# Fitting a minibinder to a putative bacterial DNA-invertase

How can a small helical protein cover a surface where greasy side chains lie beside acidic ones? That is the problem posed by this largely helical site on a putative bacterial DNA-invertase.

Target: MSRIFAYCRISTLDQTTENQRREIESAGFKIKPQQIIEEHISGSAATSERPGFNRLLARLKCGDQLIVTKLDRLGCNAMDIRKTVEQLTETGIRVHCLALGGIDLTSPTGKMMMQVISAVAEFERDLLLERTHSGDSKSPGRRETFWSTTCVK

Starting binder: PSLEEVKRLFKKLQKSPDKQISKAMKEIYKIFMRDAERYGKKYSKEEYEAKLDKVYRDLKKFQ

All structures and outcomes here are predicted by computation, and none is measured. The binder has 63 residues, so every residue numbered 99 or above is the target's. Each design is made from the running best, initially the starting binder, and replaces it only by ranking higher.

## Gln20Glu and Tyr39Leu

How do Gln20Glu and Tyr39Leu fare in the binder's second helix?

Result: The design ranks lower. Glu20 keeps glutamine's contact with target Ile103. Leu39 still touches Phe123 and Leu127 but loses Glu124, and binder Tyr43 lets go of Phe123. Losing the broad aromatic ring may be the cost, though neither swap is tested alone.

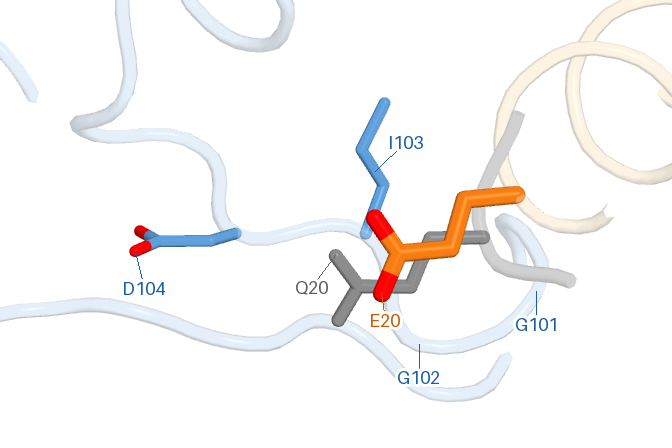
Gln20Glu, with the old side chain gray, the new one orange, and target Gly101, Gly102, Ile103 and Asp104 blue. These views use one predicted model apiece and draw its polar contacts as dashes; the description keeps to bonds found in a majority of the models.

## Asp35Leu and Asp58Gln

What happens when Asp35Leu and Asp58Gln remove acids from helices 2 and 3?

Result: This design ranks higher and becomes the running best. Asp35 sits near the like charge of target Glu124, whereas Leu35 packs against Glu124 and Val120. Gln58 retains Gln115 and Val116. Relief from repulsion plausibly outweighs the loss of binder Lys42's salt bridge to Glu130.

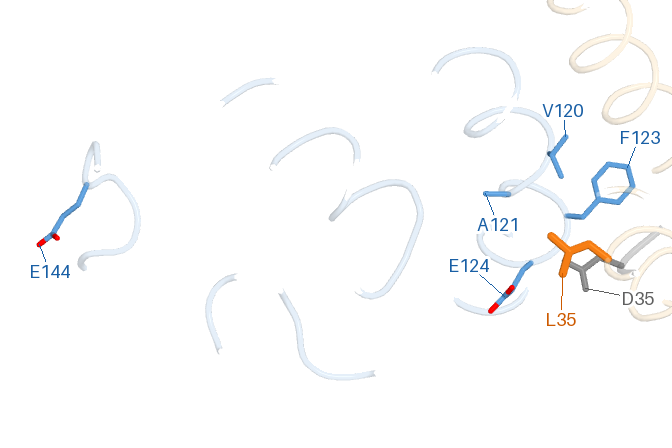
Asp35Leu beside target Val120, Phe123 and Glu124.

## Leu35Met and Tyr43Met

What do two flexible methionines, Leu35Met and Tyr43Met, do?

Result: The rank is about the same. Met35 keeps leucine's partners and adds target Phe123. In the binder's loop, Met43 only grazes Phe123 and lacks tyrosine's hydrogen bonds to the Glu122 and Phe123 backbone. Those bonds may be dispensable, or the changes may cancel.

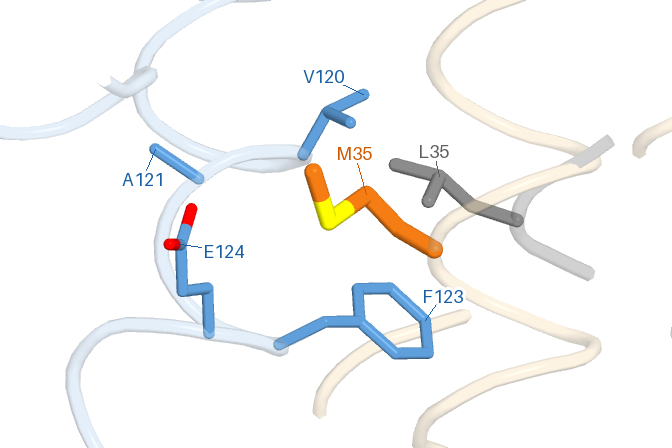
Leu35Met beside target Val120, Phe123 and Glu124.

## Glu27Met and Lys42Met

Does removing two charges from helix 2, with Glu27Met and Lys42Met, matter?

Result: The ranking hardly moves. Met27 keeps target Leu100 but loses Ala99, and Met42 gives up lysine's contact with Leu127. These outlying contacts seem to contribute little.

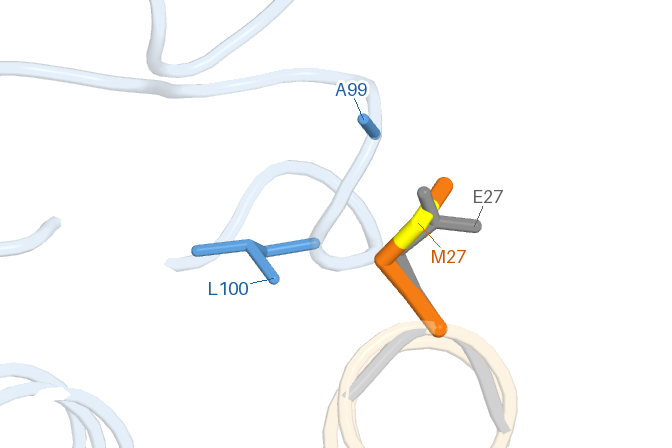
Glu27Met near target Ala99 and Leu100, with the old binder overlaid on the new pose.

## Glu47Arg and Lys61Glu

What follows from reversing two charges in helix 3, Glu47Arg and Lys61Glu?

Result: The design is roughly level with the running best. Position 47, previously without a stable partner, forms a salt bridge with target Asp126, while position 61 loses its hydrogen bond to Gln115. One polar contact may offset the other.

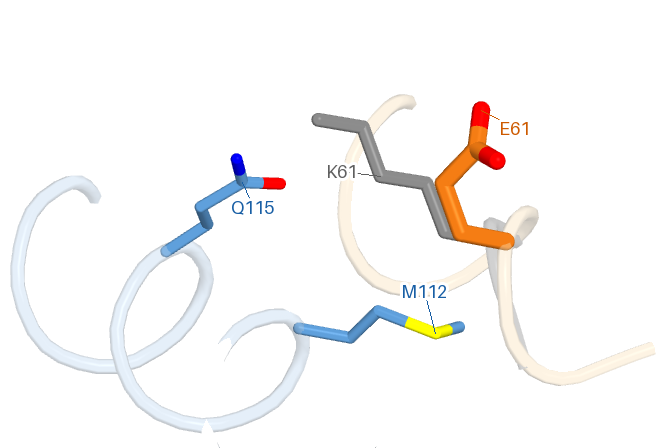
Lys61Glu near target Met112 and Gln115.

## Ala24Val and Lys42Glu

How does helix 2 take Ala24Val and Lys42Glu?

Result: The pair ranks lower. Val24 touches target Leu100 and Met113, as alanine does, but neighboring binder Ile28 loses Leu100. Glu42 only brushes lysine's partner Leu127 and the acidic Glu130. Crowding by branched valine and repulsion between the acids are both possible causes.

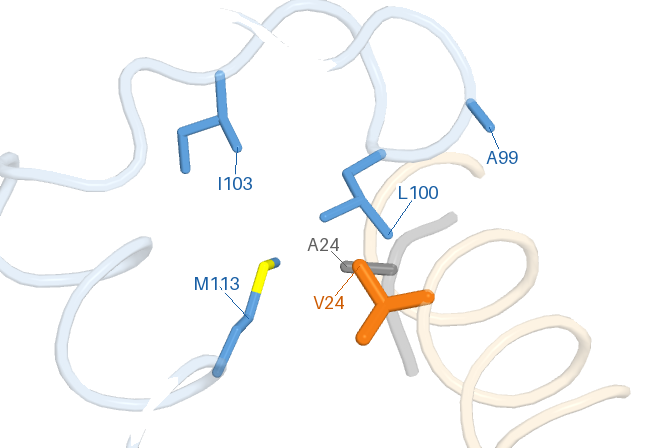
Ala24Val among target Ala99, Leu100, Ile103 and Met113.

## Tyr39Arg and Val55Tyr

What if Tyr39Arg takes a ring from helix 2 and Val55Tyr adds one to helix 3?

Result: The design ranks far lower. In the running best, Tyr39 lies against target Glu124 and Leu127, and Val55 against Ala119 and Val120. The new binder cannot be placed reliably, so its contacts offer no explanation. Tyrosine may simply be too large for valine's space.

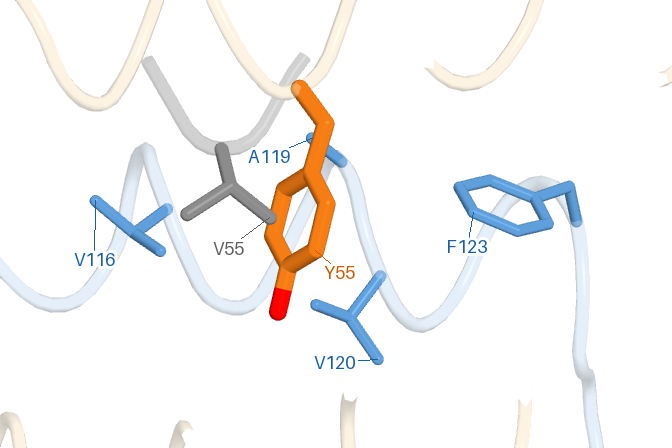
Val55Tyr with target Val116, Ala119, Val120 and Phe123.

## Arg34Lys and Gln58Tyr

Where do Arg34Lys and Gln58Tyr leave the binder?

Result: Its rank is essentially unchanged. Neither side chain at 34, in helix 2, engages the target steadily. Tyr58 adds Ala119 to glutamine's partners Gln115 and Val116, but binder Ile28 and Phe62 lose Val116. The ring appears to redistribute packing without improving it.

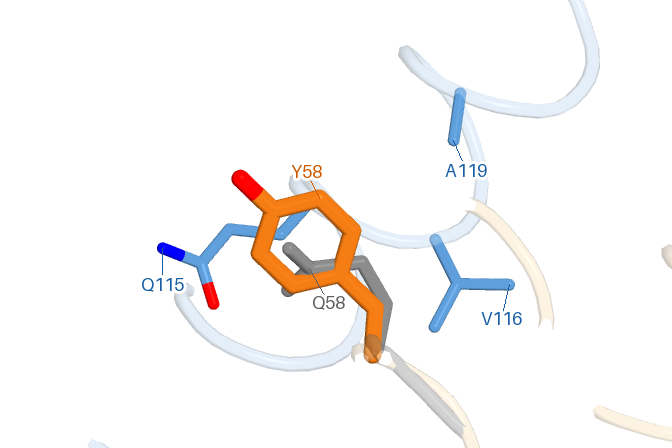
Gln58Tyr near target Gln115, Val116 and Ala119, with the old binder overlaid.

## Ala24Tyr and Met25Lys

What comes of the adjacent helix 2 swaps Ala24Tyr and Met25Lys?

Result: Together they rank far lower. Tyr24 keeps alanine's partners, reaches target Ile117 and hydrogen-bonds to the Met113 backbone. Yet Lys25 loses methionine's contact with Met113, and binder Ile28 loses both Met113 and Leu100. Added bulk, a charge beside this greasy patch, or both probably disrupt the surrounding fit.

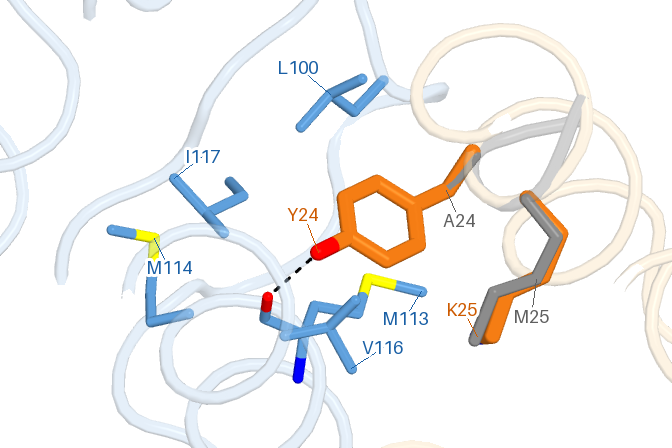
Ala24Tyr and Met25Lys near target Leu100, Met113 and Ile117, with the old binder overlaid.

## Lys51Met, Lys61Leu and Phe62Trp

How does a less charged helix 3 fare with Lys51Met, Lys61Leu and Phe62Trp?

Result: This design ranks far lower, and its pose shifts. Met51 loses the salt bridge to target Asp126, and Leu61 the hydrogen bond to Gln115. Trp62 keeps Met112 but trades Met113 and Val116 for Thr109. Losing both polar contacts while enlarging the ring may unsettle the helix.

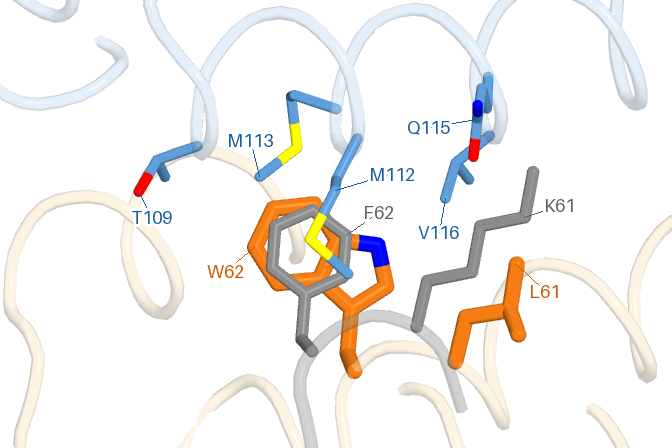
Phe62Trp and Lys61Leu near target Thr109, Met112 and Gln115.

## Lys51Val and Phe62Trp

What about Lys51Val and Phe62Trp, with Lys61 retained?

Result: The design ranks lower. Val51 still touches target Glu122 and Phe123 but cannot form lysine's salt bridge with Asp126. Trp62 keeps phenylalanine's partners and adds Thr109. The lost charge may matter in this setting, although the pair does not isolate it.

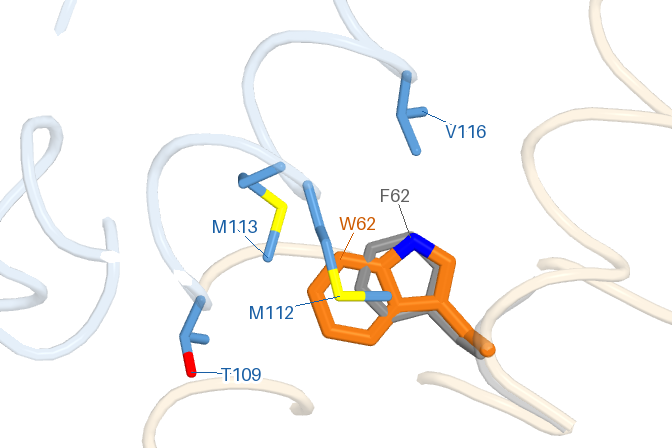
Phe62Trp near target Thr109, Met112, Met113 and Val116, with the old binder overlaid.

## Leu35Ser and Gln58Asp

What happens when Leu35Ser shrinks one side chain and Gln58Asp restores an acid?

Result: Little changes in rank. Ser35 only skims leucine's partners, target Val120 and Glu124, while Asp58 keeps Gln115 and Val116. This suggests that the earlier gain owes more to removing Asp35 than to leucine's packing or to Gln58.

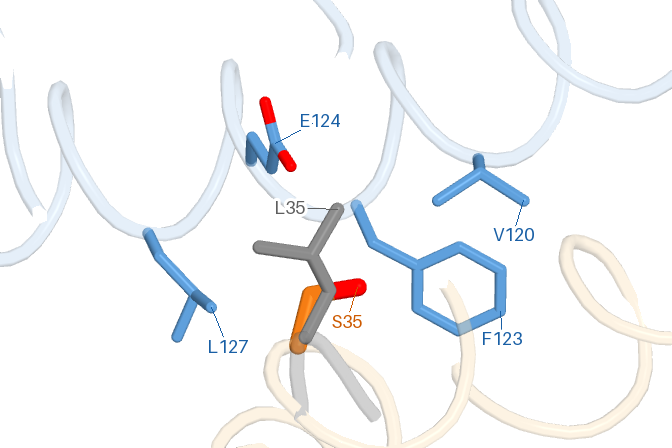
Leu35Ser near target Val120, Phe123, Glu124 and Leu127, with the old binder overlaid.

## Tyr43Ile and Phe62Trp

How does Phe62Trp fare alongside the loop swap Tyr43Ile?

Result: The design roughly ties the running best. Ile43 loses tyrosine's backbone hydrogen bonds and its packing with target Phe123, while Trp62 again adds Thr109. Tryptophan thus seems tolerable, which points toward Lys51Val, or the combination, in the earlier pair's decline.

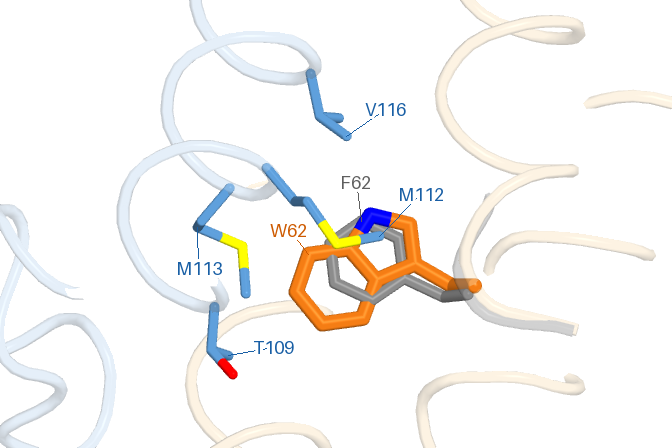
Phe62Trp beside target Thr109, Met112, Met113 and Val116, with the old binder overlaid.

## Ala24Ser, Ile31Pro and Lys51Arg

What do Ala24Ser and Ile31Pro in helix 2 do together with Lys51Arg?

Result: The trio ranks higher and is carried forward. Ser24 stays small and adds a hydrogen bond to the target's Leu100 backbone. Where Ile31 only grazes Val120, Pro31 rests against Phe146 in a target loop, which binder Arg34 and Leu35 now also engage. Arg51 bridges to Glu122 as well as Asp126, despite nearby Arg125. Proline usually strains a helix, but its ring can pack well against aromatics. No single swap can be credited.

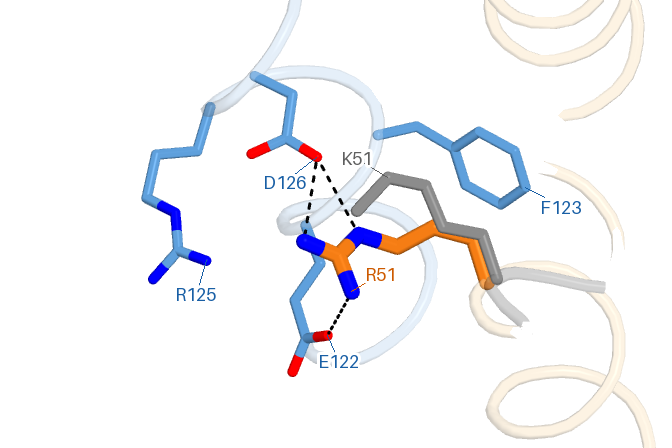
Lys51Arg among target Glu122, Phe123, Arg125 and Asp126, with the old binder overlaid.

## Lys42Asn and Arg51Val

What is the effect of removing two positive charges through Lys42Asn and Arg51Val?

Result: The rank holds about steady. Asn42 loses the salt bridge that Lys42 makes with target Glu130 in this running best. Val51 keeps Phe123 but loses the bridges to Glu122 and Asp126. The contacts do not explain this tolerance, which shows that a charge at 51 is not always needed.

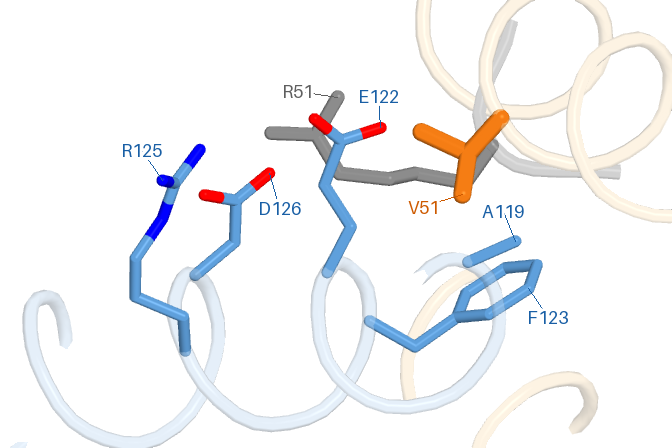
Arg51Val near target Glu122, Phe123 and Asp126.

## Tyr43Phe and Tyr48Thr

How do Tyr43Phe in the loop and Tyr48Thr in helix 3 compare with the tyrosines?

Result: The design ranks higher and takes over as the running best. Phe43 gives up a hydrogen bond to the target's Asp126 backbone but extends its packing from Asp126 to Leu127 and Glu130. Thr48 leaves Phe123, and binder Ser24 loses its hydrogen bond. A better-seated ring at 43 may be responsible, perhaps helped by the smaller residue at 48.

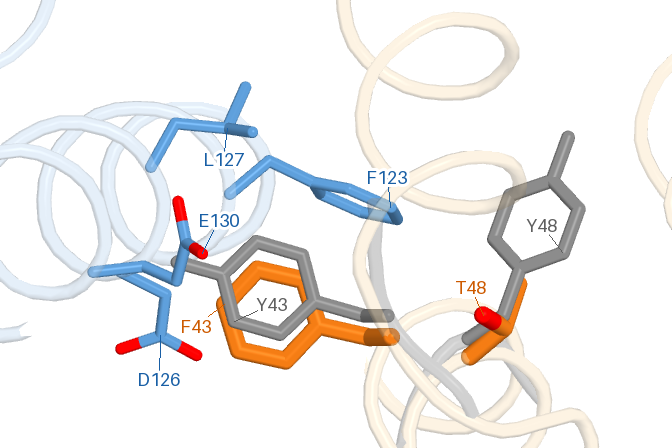
Tyr43Phe and Tyr48Thr with target Phe123, Asp126, Leu127 and Glu130.

## Lys23Asn, Pro31Asp and Gln58Leu

Where do Lys23Asn, Pro31Asp and Gln58Leu place the design?

Result: It ranks lower. In helix 2, Asn23 keeps target Leu100 but loses Gly101. Asp31 loses proline's packing with Phe146 and Trp147, and binder Arg34 and Leu35 also release Phe146. Leu58 retains glutamine's partners. Separation from the aromatic loop, a poor match for aspartate, is a likely cause.

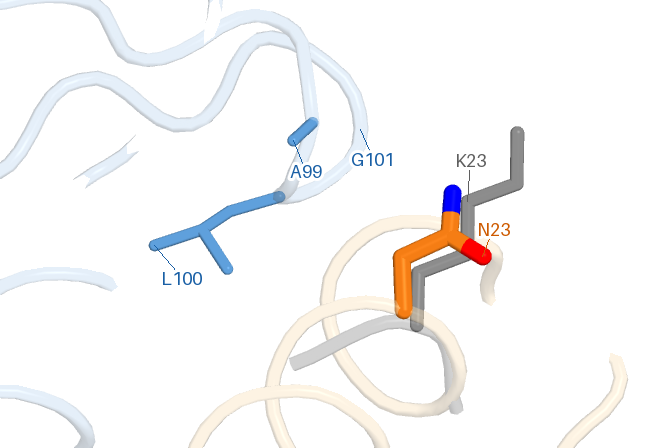
Lys23Asn near target Ala99, Leu100 and Gly101.

## The overall best

The best design carries Ala24Ser, Ile31Pro, Asp35Leu, Tyr43Phe, Tyr48Thr, Lys51Arg and Asp58Gln. It ranks far higher than the start, and its interface is predicted with confidence.

Final binder: PSLEEVKRLFKKLQKSPDKQISKSMKEIYKPFMRLAERYGKKFSKEETEARLDKVYRQLKKFQ

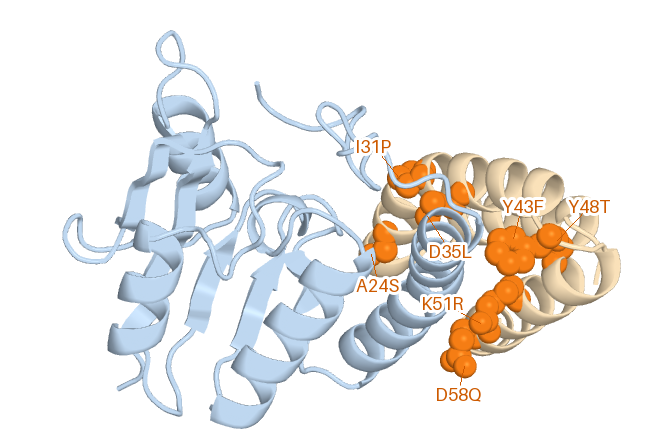
The final complex, with the target pale blue, the binder pale orange and side chains that differ from the start as orange spheres.

## What this target wants

The predictions favor a nonpolar core, with binder Met25, Ile28, Phe32, Val55, Leu59 and Phe62 covering the target helix from Met112 to Phe123. Around it they favor a small residue at 24, proline at 31 against Phe146 and Trp147, an uncharged residue at 35 beside Glu124, tyrosine at 39, and phenylalanine at 43 paired with threonine at 48. Arginine at 51 complements Glu122 and Asp126, though its salt bridges appear dispensable in one setting, and position 58 accepts varied side chains.

Because the swaps come in groups, these preferences are inferences. They argue against bulk at 24 or 55, charge at 25, acids at 31 or 35, and removing the polar contacts at 51 and 61 together.